Q: What surface of the target does this binder cover? The binder is an antibody Fv, and the target is an Actinomycetes protein of the nucleotidyl transferase AbiEii/AbiGii toxin family, possibly one domain of it.

Target sequence: MCWSTSRSTRRPTGHQTASVAGPTFGLEEHAGRKVIALFDRGEARDFADVYVLAQRYDKDRLLAWAAEVDAGFSLAVFADMTGAVSRFGDDELPVNAEETAALRKFFTAWAAELRTPES

Starting design: VH: DVQLVESGGGLVQPGGSRKLSCSASGFTFSKYDMHWVRQAPEKGLEWVAYIWKSAGIIYYADTVKGRFTISRDDPKNTLFLQMTSLRSEDTAMYYCVRSTLGDTPTDPFFWGQGTTLTVSS VL: DIVMTQATSSVPVTPGESVSISCRSSKSLLRRNFPDYVYWFLQRPGQSPQLLIYRVSNRASGVPDRFSGSGSGTAFTLTISRLEAEDVGVYYCMQENSSPPTFGAGTKLELK

This is the structural model for those sequences.
């Protein structure tokens, strides 16, 4: 059975309340909340958490889950937040030294993808 | 030249349905985010819906959620708004709006000409 | 939803004067390290809106330098120096800091 909800607007199937139980549906809400933490706060930990999730999930899926978790999610603001990774030193990012360069490259590329090209 | 031309408005009875179209030209449509914004007679602007350039993210205003569906056909350079269960308060000029994210040199918002929907018995 | 308030609905104006239009948000729009996501549009009679100012203070393409924007947090201002007759119409502010985007109710400039 299960109807649920954290996504009341789009999911008539129930799984709002089951966000803690099954292995998969809690992961979507958790991932969405981590993207929202980056959107709202933009602390070094928030970048690292989202970077780790992006190794498992597509970027568009992460953004969609964020939008479901928080109706106030703004792609324009989030695009700027991905670029803010440059404001942290290597010692501030809670990943190992080998991953620091990859993390910065990841967010730089994501910021470029989110922005509309040219003129 | 960039152009956005809306069509499909007209007179509709309450409870009826209508599909609006917006034809785009003069830019690469698939690279831009799109909105519908409406303006009731003698009133201000109200955002209605948004569709991201990948179509992976769609937002609706609470006033239309469940009744309106935004979509895009990138090969045809066309944005759509399918409207159902129409009410008198949906009477408005409907604008198609192109947007970009961030601080680009391209104008972040470009408005179409509008098409008028009237919901009346 | 963030409410954008333009307290003045109409301002009678004379060409050559300077005019300021205010817009206030119901919630601080401050973002750490970024300009606020506030925009100004002009809708001339019988026309669709056109973008004047984006991200608080940046003029859109082709917009004369007599138009300027300022502000932060909860208070934003559009200023028109040396107003021209063609500047009449309704001015709307808008925020994109949080979804959904929301507009002020508009401030109409009209010739005396």
């Amino acid at each position: 059975m299960c109807w649920s909800t954290s996504r009341s607007t789009r999911r008539p199937t129930g799984h709002q309340t089951a966000s803690v139980a099954g292995p998969t549906f809690g992961l979507e809400e958790h991932a969405g909340r981590k993207v929202i933490a980056l959107f709202d706060r933009g602390e070094a930990r928030d970048f690292a958490d989202v970077y780790v999730l992006a190794q498992r999930y597509d970027k568009d899926r992460l953004l969609a889950w964020a939008a479901e978790v928080d109706a106030g999610f703004s792609l324009a603001v989030f695009a700027d937040m991905t670029g803010a990774v440059s404001r942290f030193g290597d010692d501030e990012l809670p990943v190992n030294a080998e991953e620091t360069a990859a993390l910065r490259k990841f967010f730089t590329a994501w910021a470029a993808e989110l922005r509309t090209p040219e003129s | 030249d960039v152009q956005l031309v809306e069509s499909g408005g007209g007179l509709v009875q309450p409870g009826g349905s209508r599909k609006l179209s917006c034809s785009a030209s003069g830019f690469t449509f698939s690279k831009y985010d799109m909105h519908w914004v409406r303006q009731a007679p003698e009133k201000g602007l109200e955002w209605v819906a948004y569709i991201w350039k990948s179509a992976g993210i769609i937002y609706y205003a609470d006033t239309v959620k469940g009744r309106f569906t935004i979509s895009r056909d990138d090969p045809k350079n066309t944005l759509f708004l399918q409207m159902t269960s129409l009410r008198s308060e949906d009477t408005a000029m409907y604008y198609c709006v192109r947007s970009t994210l961030g601080d680009t040199p391209t104008d972040p918002f470009f408005w179409g000409q509008g098409t008028t929907l009237t919901v009346s018995s | 939803d963030i409410v954008m308030t333009q307290a003045t609905s109409s301002v009678p104006v004379t060409p050559g004067e300077s005019v300021s239009i205010s817009c206030r948000s119901s919630k601080s729009l401050l973002r750490r390290n970024f300009p606020d996501y506030v925009y100004w549009f002009l809708q001339r009679p019988g026309q669709s809106p056109q973008l004047l100012i984006y991200r608080v203070s940046n003029r859109a393409s082709g917009v004369p330098d007599r138009f300027s924007g300022s502000g932060s947090g909860t208070a934003f201002t559009l200023t028109i120096s040396r107003l021209e007759a063609e500047d009449v119409g309704v001015y709307y502010c808008m925020q994109e800091n949080s979804s959904p985007p929301t507009f002020g109710a508009g401030t109409k400039l009209e010739l005396k």

A: It covers a largely nonpolar helical surface, an adjoining loop and the start of the C-terminal tail. The structures and the effects on binding are all computed from a model of the interface, not measured. Numbering runs sequentially along each chain, without an antibody scheme.

Heavy Trp52, Ile57 and Leu101 gather around target Leu75. Light CDR-L1 lies along the helix carrying target Asp80, while CDR-L3 hydrogen-bonds to the target loop from Gly72 to Ser74.

Q: Is predicted binding enhanced by the variant with heavy Y32I and L101F?

A: No, it is diminished. In CDR-H1, heavy Tyr32 rests against target Thr116, whereas isoleucine only grazes target Pro117. In CDR-H3, phenylalanine keeps leucine's contacts with target Leu75, Ala76 and Leu114 and adds Ala79 and Arg115. Losing the tyrosine may outweigh that gain, but the two effects cannot be separated. The starting sequence remains the working design, on which variants are built and against which they are judged.

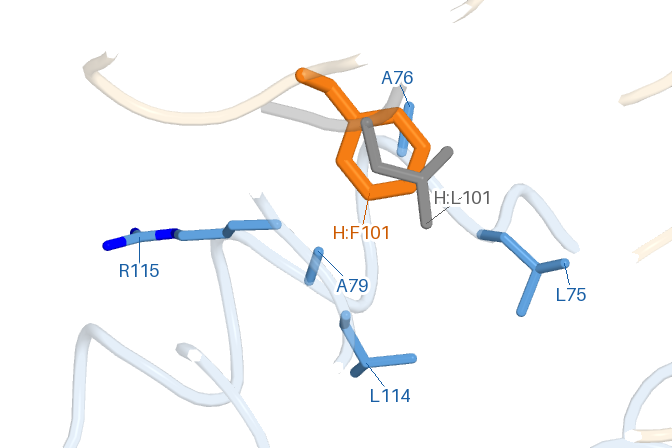
Heavy L101F, with the old side chain gray, the new one orange and target Leu75, Ala76, Ala79, Leu114 and Arg115 blue. These views use one predicted model apiece and draw its polar contacts as dashes; the description keeps to bonds found in a majority of the models.

Q: Would you expect heavy I57L with light Y37F, N97R and S99V to loosen the binder's hold?

A: Yes, the predicted hold loosens. In the working design, heavy Ile57 touches target Leu63 and Leu75, light Tyr37 hydrogen-bonds to target Asp80, light Asn97 makes only marginal contact, and light Ser99 bonds to the target loop's backbone. Removing the tyrosine and serine hydroxyls could be costly, but this variant cannot be placed reliably on the target, so its contacts are unknown.

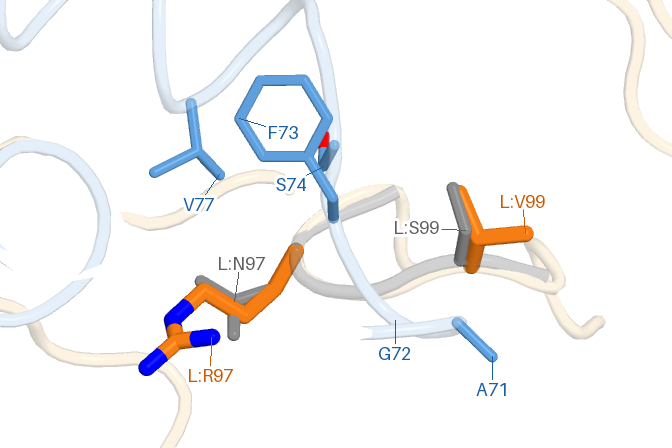
Light S99V and N97R, with target Ala71 to Ser74 and Val77.

Q: What would you expect from heavy K31R?

A: Expect roughly unchanged binding. Both long, positive side chains lie against target Pro117 from CDR-H1, which suggests that either serves. The working design keeps lysine.

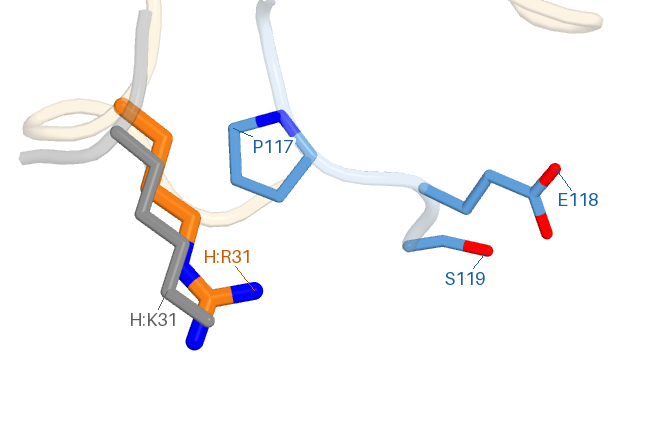
Heavy K31R, with target Pro117, Glu118 and Ser119.

Q: Does light F34N enhance binding?

A: No, predicted binding is diminished. This CDR-L1 phenylalanine spreads over target Asp80, Met81, Ala84 and Arg87, while asparagine only brushes target Val77, Asp80 and Met81. A small polar amide probably cannot cover that helix face as a broad nonpolar ring does.

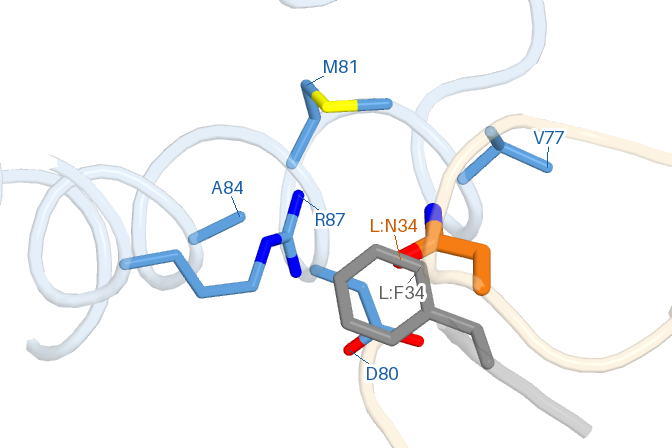
Light F34N, with target Val77, Asp80, Met81, Ala84 and Arg87.

Q: Would heavy G56A, L101I and P105D with light L30Q loosen the hold?

A: No, the modelled hold tightens, and this becomes the working design. Heavy Ile101 retains leucine's nonpolar contacts, reaches target Arg115 and bonds through its backbone to target Thr116. Further along CDR-H3, where proline hardly meets target Ser119, heavy Asp105 hydrogen-bonds to target Glu118 and Ser119, despite the glutamate's like charge. Heavy Ala56 in CDR-H2 gains contact with target Asp60, and light residue 30 makes no lasting contact in either form.

Closer pairing of CDR-H3 with the target's tail is a plausible cause, though no single substitution can take the credit.

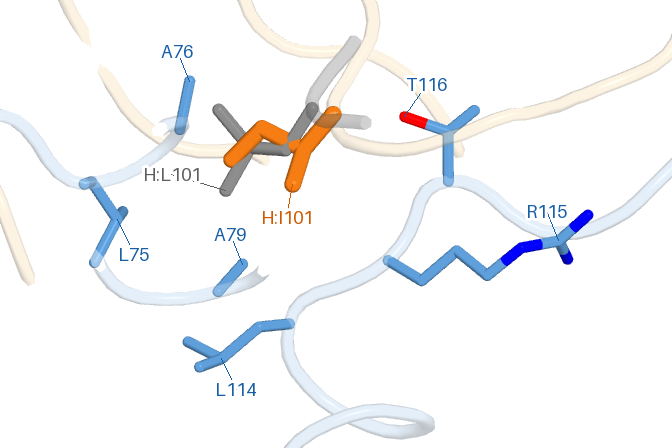
Heavy L101I, with target Leu75, Ala76, Ala79 and Leu114 to Thr116.

Q: What would you expect if heavy T100Q and G102K were applied?

A: Expect much weaker binding. Glutamine touches target Thr116 as threonine does, and lysine, like glycine, only skims target Arg115. However, the backbone bonds from heavy Ile101 to target Thr116 and from heavy Asp105 to target Glu118 are partly or wholly lost. The larger side chains may disturb how CDR-H3 lies along the tail.

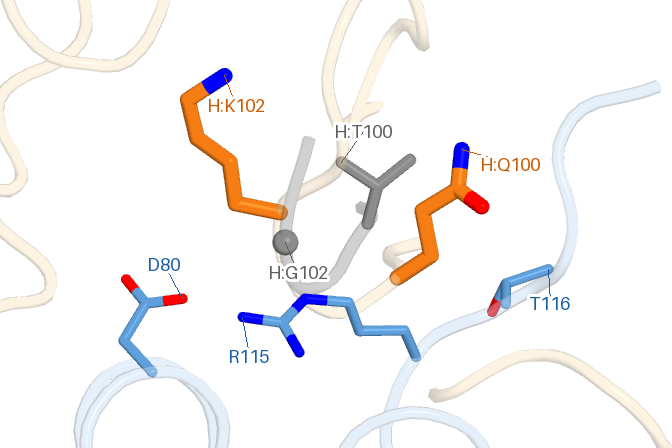
Heavy G102K and T100Q, with target Asp80, Arg115 and Thr116.

Q: Is binding enhanced by heavy Y32F, T106I and P108L with light Y37F?

A: No, computed binding is greatly diminished. Light Phe37 still touches target Val77 but lacks the hydroxyl that bonds to target Asp80. Heavy Phe32 stays against target Thr116. Heavy Ile106 and Leu108 have no consistent target contact, yet their loop loses hydrogen bonds to the tail. Either the missing Asp80 bond or a reshaped CDR-H3 could be responsible.

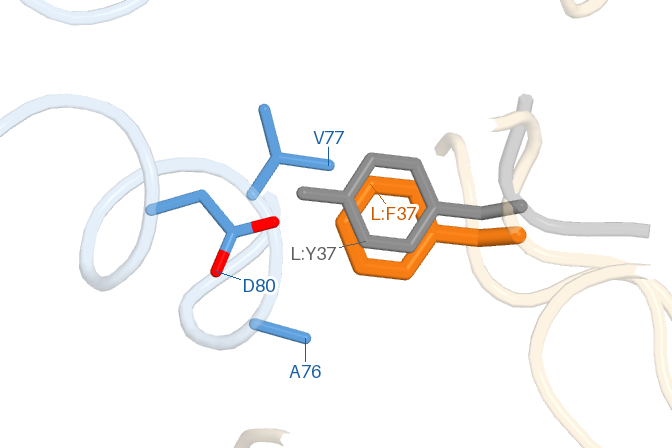
Light Y37F, with target Ala76, Val77 and Asp80.

Q: Would you expect heavy A55G with light P101Y to loosen the hold?

A: No, it is predicted to tighten, and both substitutions join the working design. Light Pro101 in CDR-L3 does not engage the target, whereas tyrosine reaches far enough to hydrogen-bond to target Ser74. Heavy residue 55 stays out of contact either way. The new bond is the visible explanation, although glycine could also help by letting CDR-H2 turn more easily.

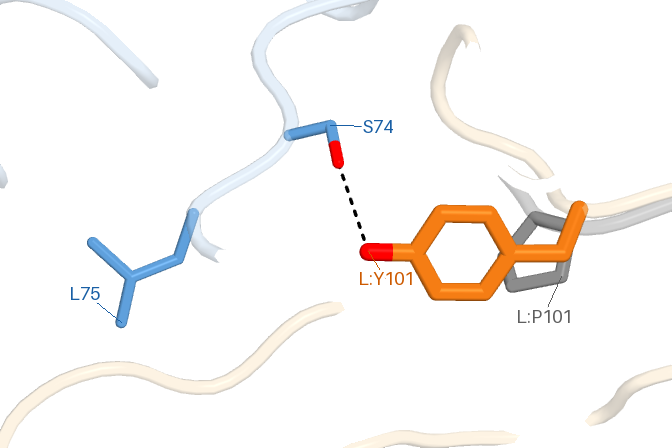
Light P101Y, with target Ser74 and Leu75.

Q: What should happen with heavy D105E?

A: Expect weaker binding, likely. Aspartate's hydrogen bonds to target Glu118 and Ser119 give way to a glancing contact with Glu118, and heavy Lys31 and Thr104 also lose bonds to the tail. The charge is the same, so the extra methylene probably spoils a close fit.

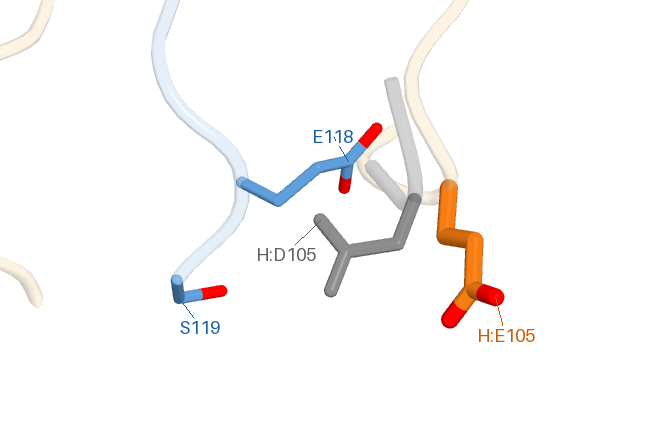
Heavy D105E, with target Glu118 and Ser119.

Q: Is binding enhanced by the heavy I101V variant?

A: No, it is diminished in the prediction. Valine preserves the backbone bonds to target Thr116 and the contacts with target Ala76 and Arg115, but falls short of target Leu75. Isoleucine's extra carbon seems to matter for reaching that nonpolar patch.

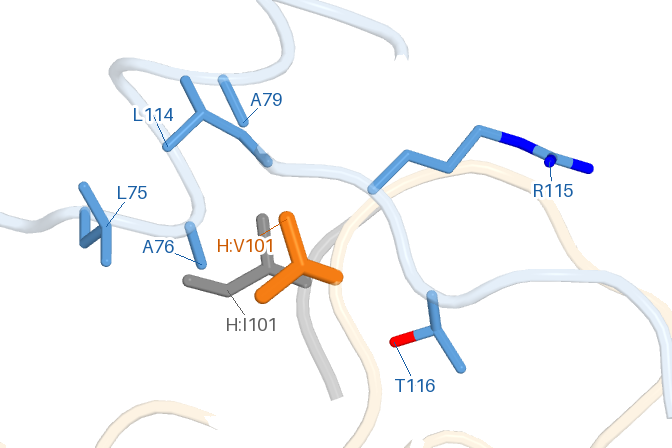
Heavy I101V, with target Leu75, Ala76, Ala79 and Leu114 to Thr116.

Q: Would heavy Y50F loosen the hold?

A: Yes, the predicted hold loosens sharply. Local contacts do not explain it, since phenylalanine in CDR-H2 meets target Leu75 more fully than tyrosine does. Elsewhere, heavy Lys31, Lys53 and Ile101 lose bonds to the tail's backbone, so the hydroxyl may support the binding loops indirectly.

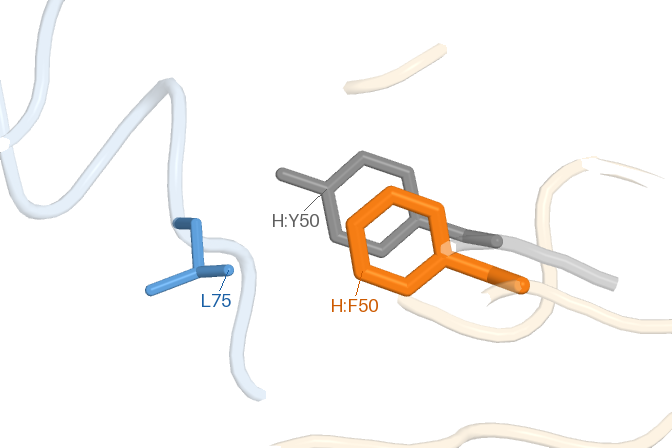
Heavy Y50F, with target Leu75.

Q: What would you expect from heavy S54Q together with heavy S99Q?

A: Expect far weaker binding. These serines, in CDR-H2 and CDR-H3, have little or no target contact, and the glutamines add only faint touches on target Asp60 and Ala76. Meanwhile heavy Lys31, Asp103 and Thr104 lose contacts with the tail. One or both positions may need a small residue to preserve loop shape.

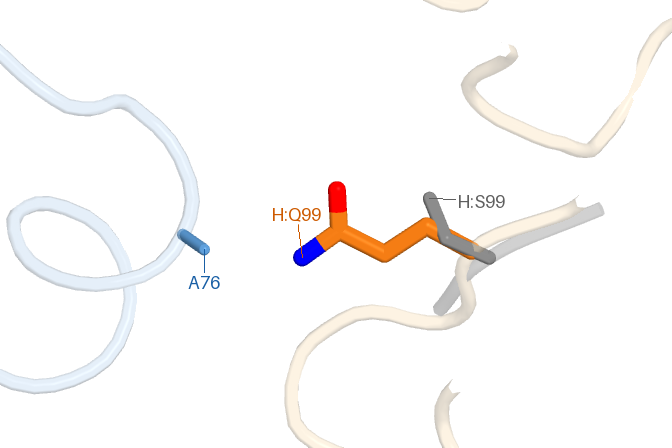
Heavy S99Q, with target Ala76.

Q: Does heavy D103G with light R31H enhance binding?

A: No, modelled binding falls steeply. Histidine in CDR-L1 keeps the bond to the backbone of target Phe39 but, being shorter and mostly neutral, gives up arginine's salt bridge to target Asp40. Heavy Gly103 loses a backbone bond to target Arg115, perhaps through added flexibility, and heavy Thr104 loses tail contacts too. Both substitutions could contribute.

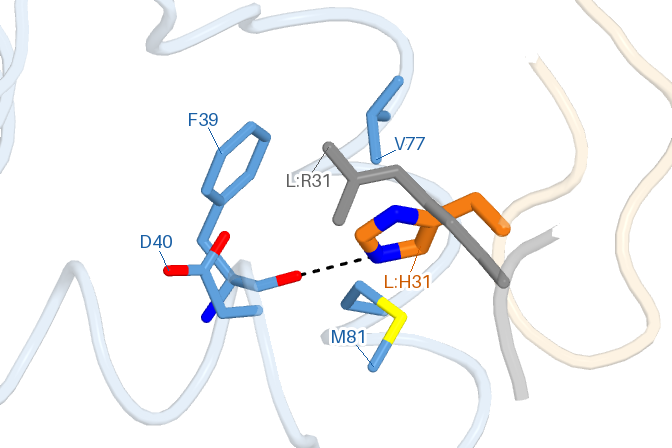
Light R31H, with target Phe39, Asp40, Val77 and Met81.

Q: Would you expect heavy I57V to loosen the hold?

A: No, the computed hold tightens, and valine enters the working design. It touches target Leu63 and Leu75 just as isoleucine does. Nearby, heavy Trp52 gains contact with target Asp60 and Leu63, and further off light Arg32 bonds to the backbone of target Arg41. The smaller side chain may let CDR-H2 settle better, though the same tryptophan contacts also appear in variants that fare poorly.

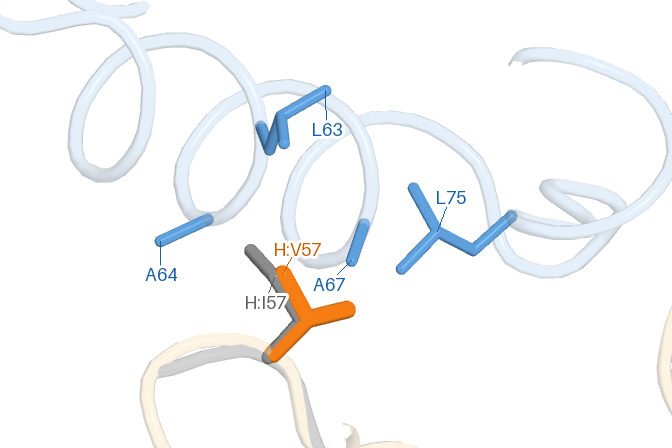
Heavy I57V, with the old binder laid onto the new pose beside target Leu63, Ala64, Ala67 and Leu75.

Q: What would you expect if heavy T104Q and light S99F were applied?

A: Expect much weaker binding. Heavy Thr104 hydrogen-bonds to the backbone of target Thr116 and Pro117, while glutamine merely grazes target Glu118. Light Ser99 bonds to the target backbone from Ala71 to Phe73, while phenylalanine only skims that loop. Each substitution removes a short hydroxyl side chain suited to close backbone contact, so either could be at fault.

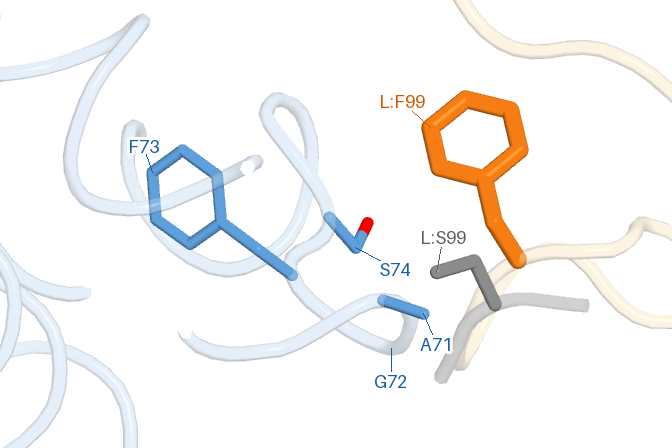
Light S99F in the paired variant, with target Ala71 to Ser74.

Q: Is binding enhanced by light S99F alone?

A: No, predicted binding is again greatly diminished. Phenylalanine keeps the main-chain bond to target Gly72 and leans on target Ser74, but the bonds to target Ala71 and Phe73 disappear. This substitution is enough for a large loss, probably because a bulky ring cannot replace the hydroxyl. The cost of heavy T104Q alone remains unknown.

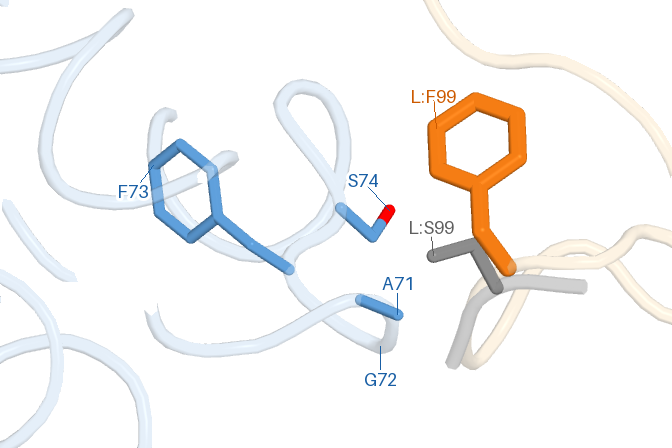
Light S99F alone, with target Ala71 to Ser74.

Q: Would heavy T104S and T106R with light R32F and F34Y loosen the hold?

A: Yes, it is predicted to loosen greatly. Light Arg32 bonds to the backbone of target Arg41 and Gly42, whereas phenylalanine lies on target Met81 and Arg87. Light Tyr34 bonds to the backbone of target Asp80 but no longer covers target Met81, Ala84 and Arg87, so the two rings may compete for that surface. Heavy Ser104 lacks threonine's bonds to the tail, and heavy Arg106 finds no stable partner. The loss cannot be assigned to any one substitution.

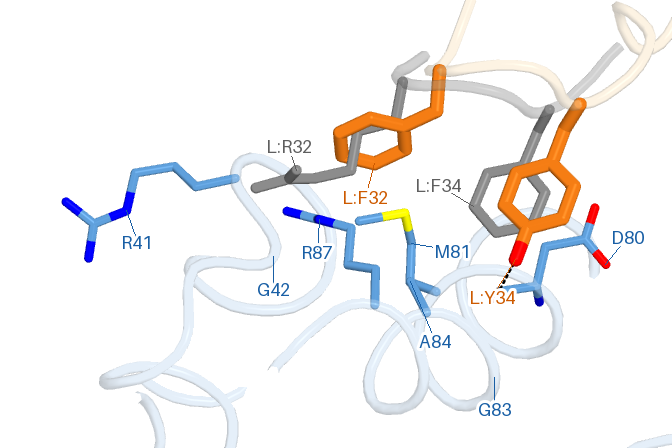
Light R32F and F34Y, with target Arg41, Gly42, Asp80, Met81, Ala84 and Arg87.

Q: Which design comes out best overall?

A: It is the working design carrying heavy A55G, G56A, I57V, L101I and P105D with light L30Q and P101Y. Its predicted binding is far better than the starting design's, and its interface is modelled with confidence.

Final design: VH: DVQLVESGGGLVQPGGSRKLSCSASGFTFSKYDMHWVRQAPEKGLEWVAYIWKSGAVIYYADTVKGRFTISRDDPKNTLFLQMTSLRSEDTAMYYCVRSTIGDTDTDPFFWGQGTTLTVSS VL: DIVMTQATSSVPVTPGESVSISCRSSKSLQRRNFPDYVYWFLQRPGQSPQLLIYRVSNRASGVPDRFSGSGSGTAFTLTISRLEAEDVGVYYCMQENSSPYTFGAGTKLELK

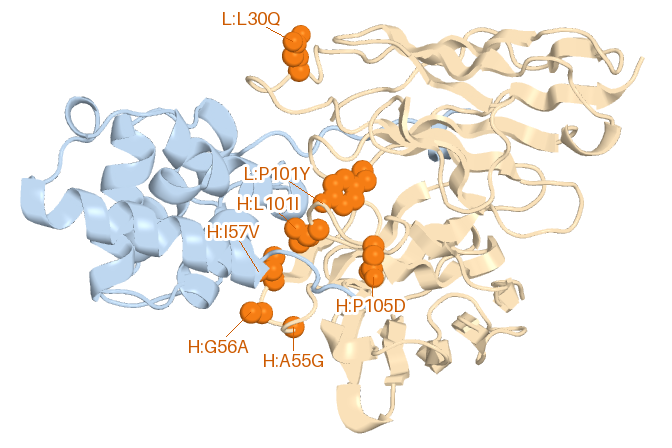
The final complex, with the target pale blue, the binder pale orange and the side chains that differ from the start as orange spheres.

Q: What does this target want from a binder?

A: The predictions favor closely fitted nonpolar groups on its helices. Around target Leu75, that means tryptophan at heavy 52, valine over isoleucine at heavy 57, and isoleucine over valine at heavy 101. Over target Met81 and Ala84, it means a ring such as light Phe34.

Along the target's loop and tail, they favor hydrogen bonds, many to exposed backbone. Short polar side chains serve at light Ser99, heavy Thr104 and heavy Asp105, with light Tyr101 reaching target Ser74. The favored design also keeps light Tyr37 against target Asp80, and light Arg31 and Arg32 along target Phe39 to Gly42. Support for those tyrosines, arginines and the threonine comes only from combined substitutions.

The predictions argue against a bulky ring at light 99, a small amide at light 34, a longer acid at heavy 105 and removal of the heavy Tyr50 hydroxyl. Many of the largest predicted losses come with broken bonds between CDR-H3 and the target's tail, so that pairing appears worth protecting even when changing residues that hardly meet the target.